The target was a type III secretion protein from an unclassified Pseudomonas.

Target sequence: MDAQLNQQCATLRAMSSAEAAQWLLREYPAASPASAVALQLIPHRSWQRSEQRLLAEHYLTLSFASARPYQAFCSIMPTRVLADWVAQRLPQSPRDRSLLAYLLLPTLKQNTRTERDAEAMERLAQALRDKAESDPEHTADE

Starting minibinder sequence: MSLMEQKRHLKNILEEKREIFRKAGALSPNLEKIFQIRAEAFKSEEEPTEEELRTLKAIVDFA

Structure prediction before any mutation:
Amino acid sequence: MDAQLNQQCATLRAMSSAEAAQWLLREYPAASPASAVALQLIPHRSWQRSEQRLLAEHYLTLSFASARPYQAFCSIMPTRVLADWVAQRLPQSPRDRSLLAYLLLPTLKQNTRTERDAEAMERLAQALRDKAESDPEHTADE
Amino acid sequence: MSLMEQKRHLKNILEEKREIFRKAGALSPNLEKIFQIRAEAFKSEEEPTEEELRTLKAIVDFA
């Protein structure tokens, strides 16, 4: 039973967007393994746009092994905003980019509602391809 | 299941996830570092509190 989770959600909902974001950062520092609890809590309230970006900056490291963190942020941000944010922060490693594309792009597609969402998703997909082309480890004979 | 047994189960799940990615060739140095940091939450052999176990569940779920 998640009575404790329900209590924390009620606490977050009683604060302003800015206060709740600062509360998460104090209680669950991004560098700590406990930051996973912040990812669990984030989908349980609405956030102003500035806090959506602030929380992504601290918690959405883009090297997760599951889709759960990406789903959490898809639930609080417009798809176009999240896709553009990610496009500015692509991992350097081809392996990390491939895992990111594998986990994030299907989640974004499920949440694509408008033509602007689709355009932002297409820009992200193109950016992932372009970054791969500049990788020195992919200088192939072919 | 006791709190300690639940902690051991969660630790096993985390290690199984790590091994799946290793066998698939998807365990990059960055991802390896993240699994290492998360595994440190399981280093203590002391029985967890209920709050600590909830944190450990989140660590495994959001890995």

Every structure described here, and every rise, fall or tie in rank, was computed rather than measured.

## Trial 1: S28T

Binder loop residue S28 lay against target R95 and hydrogen-bonded to D96. With S28T, the design ranked about level with the start, which remained the working design. Threonine kept both interactions and also packed against D96, so the preserved hydroxyl probably mattered more than the added methyl.

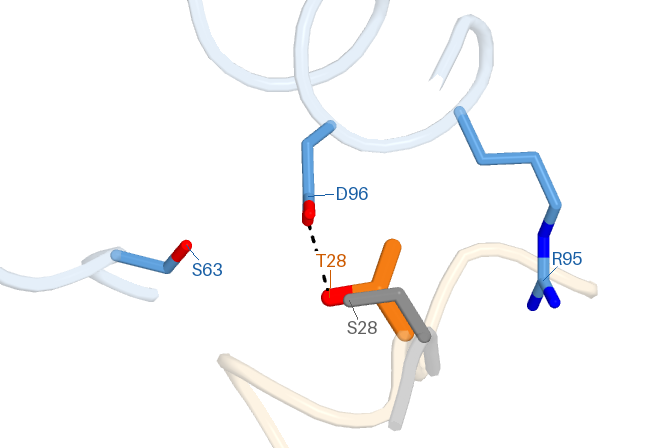
S28T near target S63, R95 and D96, with the old side chain gray, the new one orange and target residues blue. Each close-up shows one of several predicted models, with close polar atoms joined by dashes; a bond that most other predictions lack is treated as absent in the text.

## Trial 2: L31S

L31, in the binder's second helix, rested on target A65. The replacement L31S ranked far lower and was dropped. Serine only grazed target S63 and L99, apparently too small and polar to supply leucine's hydrophobic packing.

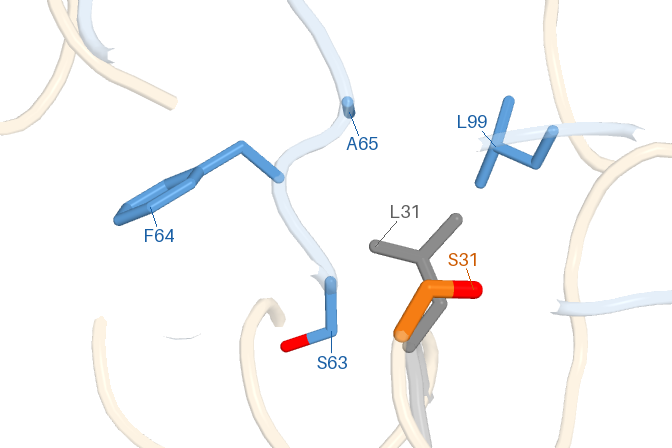
L31S with target S63, F64, A65 and L99.

## Trial 3: F21Y and A58E

In the binder's first helix, F21 touched target A65 and L99; in its third, A58 touched A36 and V37. Together, F21Y and A58E ranked far lower and were discarded. No reliable complex was predicted. Both brought polar groups to nonpolar surfaces, so either could have been responsible.

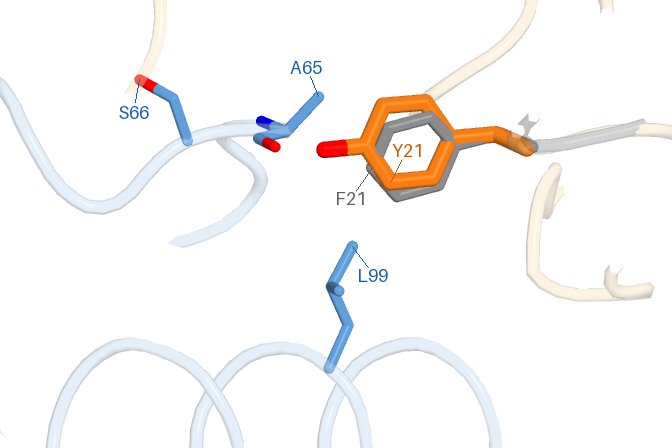
F21Y, laid onto the earlier design's pose, with target A65, S66 and L99.

## Trial 4: R54K

Binder R54, in the third helix, packed against target Q4 and hydrogen-bonded to Q8. R54K left the rank essentially unchanged and was not kept. Lysine lay against target D2 instead, suggesting that arginine's original contacts were dispensable.

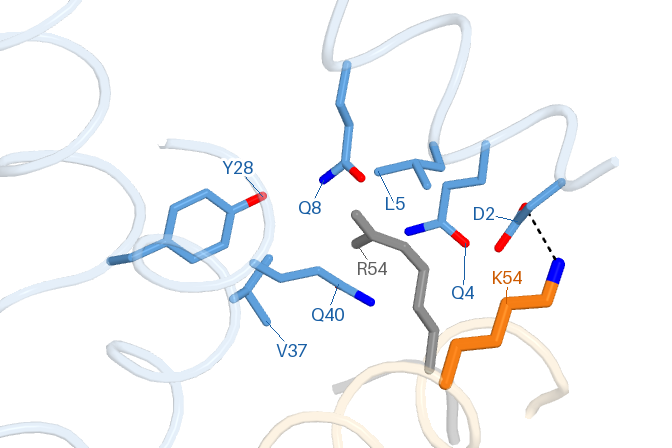
R54K with target residues including D2, Q4 and Q8.

## Trial 5: I59E

The binder's third helix met target P33 through I59. With I59E, the design ranked far lower, and isoleucine stayed. The variant had no dependable placement on the target, plausibly because a carboxylate is a poor partner for proline's nonpolar ring.

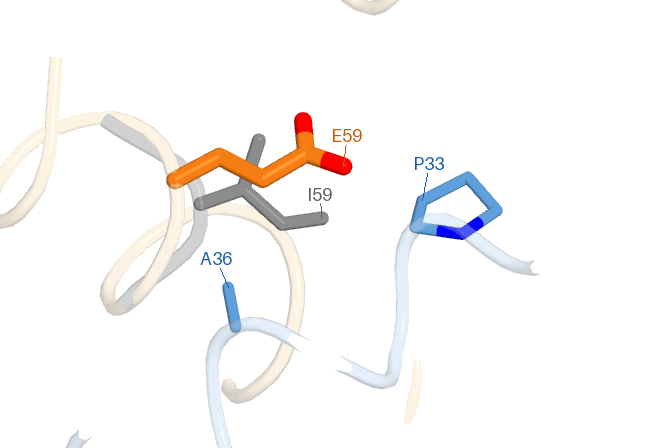
I59E with target P33 and A36.

## Trial 6: D61I

Near the end of the same helix, binder D61 only brushed target S66 and R68. D61I ranked about the same and was set aside. Isoleucine packed against R68 and its backbone hydrogen-bonded to S66, but these added contacts brought no clear benefit.

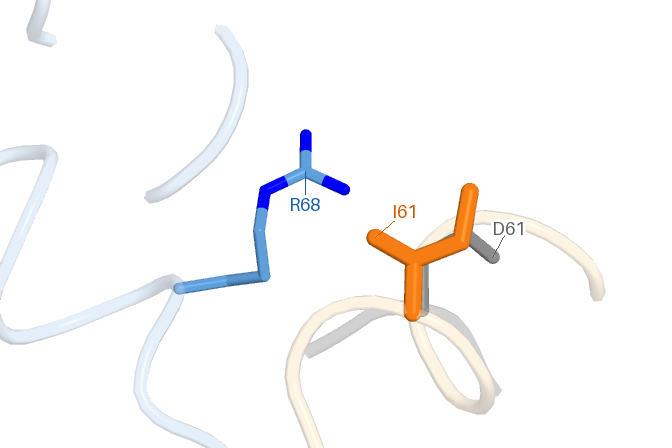
D61I beside target R68.

## Trial 7: S28T and A58I

This trial paired S28T, at the binder loop touching target R95 and D96, with A58I, where alanine faced target A36 and V37. The pair ranked higher and became the working design. T28 kept its hydrogen bond to D96, while I58 retained alanine's partners and reached target L5 and Q40. Since S28T alone had been neutral, the gain probably came from isoleucine filling more of this largely hydrophobic patch.

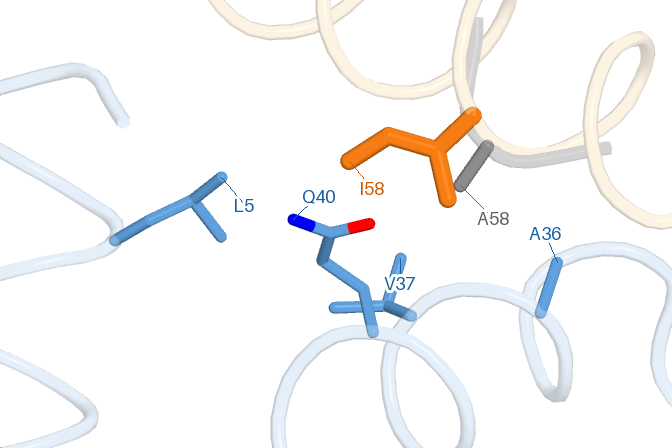
A58I with target L5, A36, V37 and Q40.

## Trial 8: P29K

P29, at the start of the binder's second helix, had no consistent contact with the target. P29K ranked lower and was rejected. Lysine found no steady partner either, and binder L31 and I34 lost contact with target S63 and F64, respectively. Proline's rigidity may have helped position the helix.

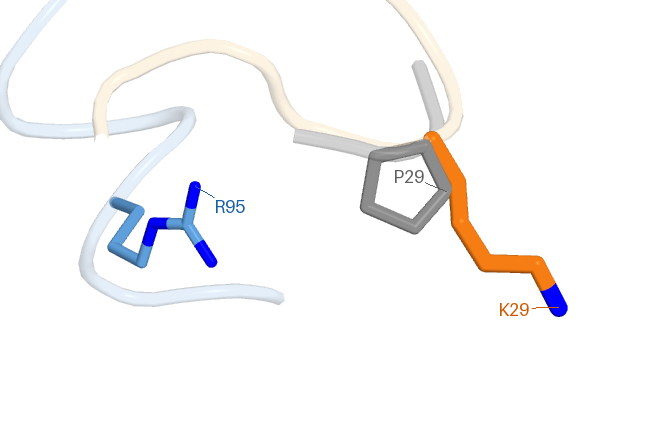
P29K near target R95.

## Trial 9: R54S and F62P

In the working design, binder R54 formed a salt bridge with target D2 and a hydrogen bond with Q4. F62, ending the third helix, nestled among target A36, L39, Q40, R68 and P69. Combining R54S and F62P ranked far lower, and neither was kept. No credible complex emerged. Proline removed the aromatic ring and could have distorted the helix, though the lost salt bridge may also have contributed.

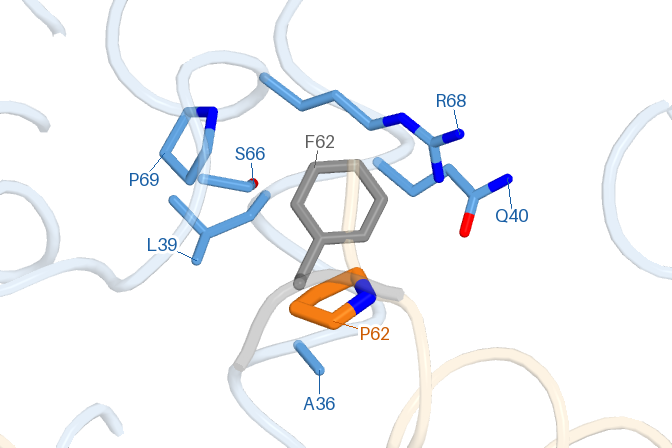
F62P with target A36, L39, Q40, S66, R68 and P69.

## Trial 10: E51L

Binder E51, early in the third helix, both packed against and hydrogen-bonded to target Q4. A lower rank followed E51L, so glutamate was retained. Leucine still touched Q4 but could not hydrogen-bond to its amide, a likely cause, although some second-helix contacts disappeared too.

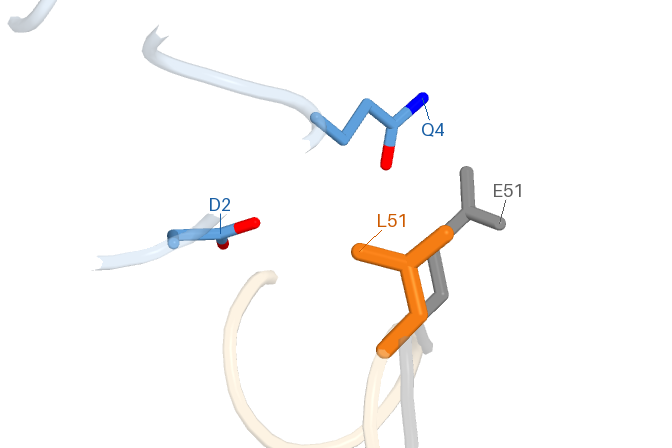
E51L with target D2 and Q4.

## Trial 11: F62N

F62N replaced the binder ring that sat among target A36, L39, Q40, R68 and P69. The variant ranked far lower and was abandoned. Asparagine merely skimmed most of those residues and missed L39. This single replacement suggested that the site needed a large nonpolar side chain.

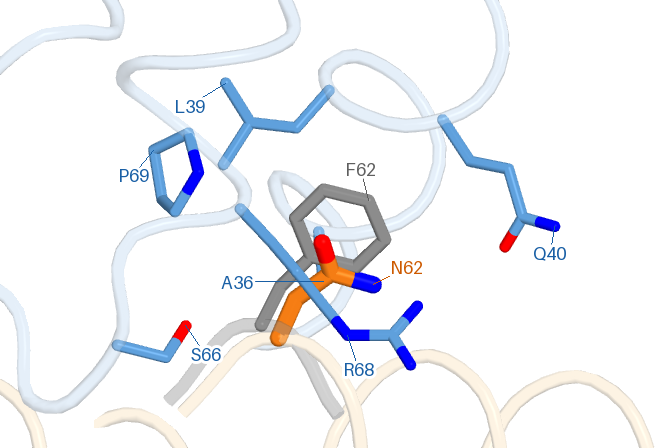
F62N with target A36, L39, Q40, S66, R68 and P69.

## Trial 12: I59L and F62S

Binder I59 touched target P33 and A34, while F62 occupied the site around target L39 and P69. With I59L and F62S, the design ranked far lower, and both were discarded. The prediction gave no trustworthy arrangement. Given the F62N result, losing the ring was the likelier cause, but I59L was never tested alone.

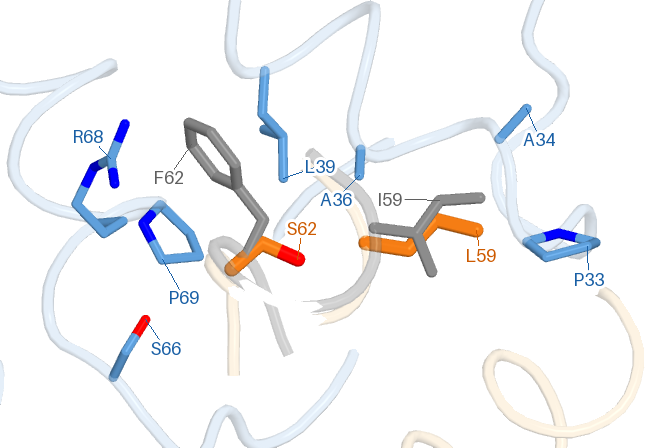
F62S and I59L, laid onto the earlier design's pose, with target residues including P33, A34, L39 and P69.

## Trial 13: L31W

By now, binder L31 contacted target S63, F64, A65 and L99. L31W ranked far lower, leaving leucine in place. Tryptophan kept those partners and hydrogen-bonded to target D96, but binder N30 lost its own bond to D96, and both N30 and T28 stopped packing there. The bulky ring probably displaced its neighbors. With serine also disfavored, the site appeared to want a medium-sized hydrophobe.

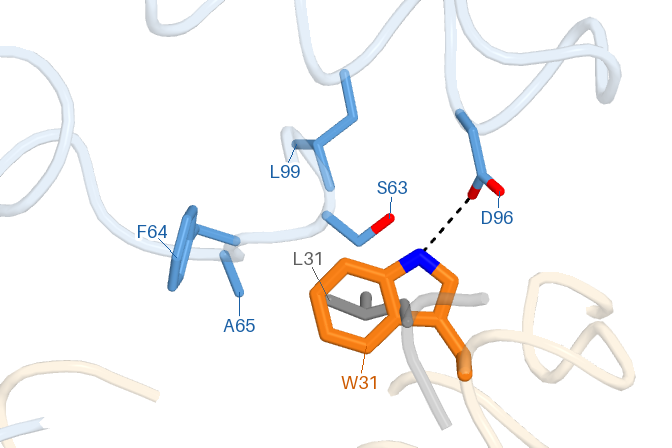
L31W with target S63, F64, A65, D96 and L99.

## Trial 14: I34S

Binder I34, in the second helix, leaned on target F64. I34S ranked higher and joined the working design. Serine packed against target L62 and S63 and hydrogen-bonded to the S63 backbone. Binder R38 bonded to that backbone too, giving up contacts with target P33, S35 and A36. A small polar residue likely suited the exposed backbone of this loop and made room for arginine.

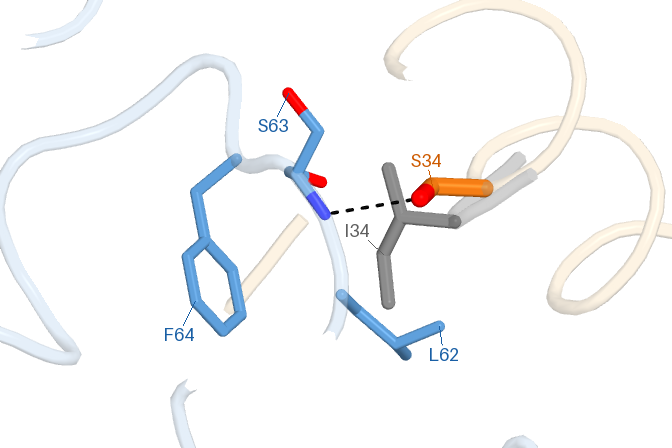
I34S with target L62, S63 and F64.

## Trial 15: F35Y and R54Q

Binder F35, in the second helix, touched target A65, and R54 was salt-bridged to target D2. F35Y with R54Q ranked about even with the working design and was not adopted. Tyrosine still met A65, and glutamine lay against D2 without the salt bridge. Unless opposing effects canceled, neither the added hydroxyl nor the lost charge mattered much.

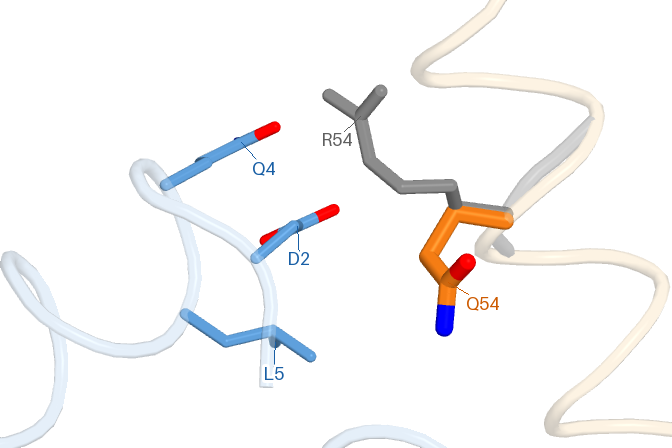
R54Q with target D2, Q4 and L5.

## Trial 16: F62E

Binder F62 remained packed against target L39, Q40, R68 and P69. The F62E design ranked far lower and was not carried forward. Glutamate formed a salt bridge with R68 and a hydrogen bond with Q40, but no longer packed against L39 or P69. Those polar interactions apparently could not make up for the ring's nonpolar surface.

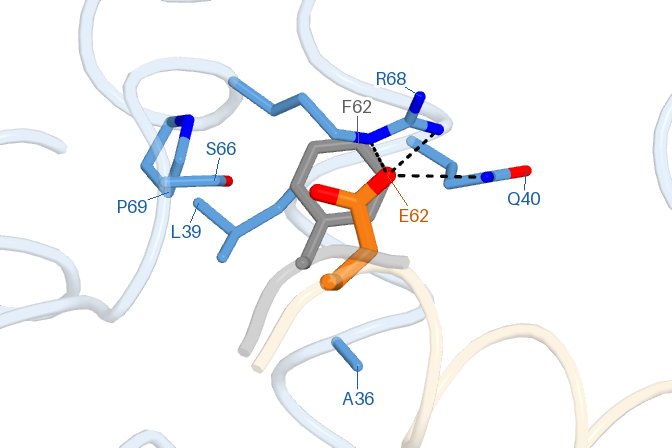
F62E with target A36, L39, Q40, S66, R68 and P69.

## What the predictions favored

The best design carried S28T, I34S and A58I. It ranked far higher than the start, with a confidently predicted interface.

Final sequence: MSLMEQKRHLKNILEEKREIFRKAGALTPNLEKSFQIRAEAFKSEEEPTEEELRTLKIIVDFA

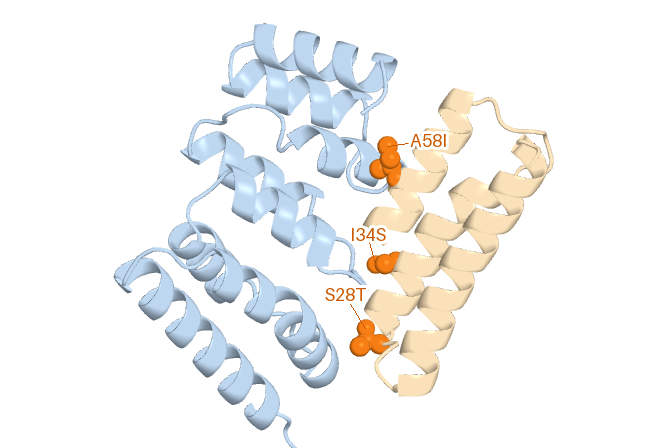
The final complex, with the target pale blue, the binder pale orange and side chains differing from the start as orange spheres.

The predictions favored a hydrophobic core of well-fitted binder side chains: phenylalanine at 62 against target L39, Q40, R68 and P69, leucine at 31 against S63 through A65 and L99, and isoleucine at 59 against P33. Isoleucine also appeared better than alanine at 58, facing target A36 and V37. Binder F21 and F35 covered target A65, though neither was varied alone.

Around this core, the favored design placed hydrogen-bonding residues: binder S34 and R38 at the target's S63 backbone, T28 and N30 at D96, and E51 at Q4. Serine served about as well as threonine at 28, and binder positions 54 and 61 tolerated some change.

The predictions argued against putting charge at binder positions 59 or 62, making 31 much smaller or larger, exchanging P29 for lysine, or removing the polar group at 51. Above all, new hydrogen bonds and salt bridges did not rescue a replacement that spoiled the fit of the hydrophobic core.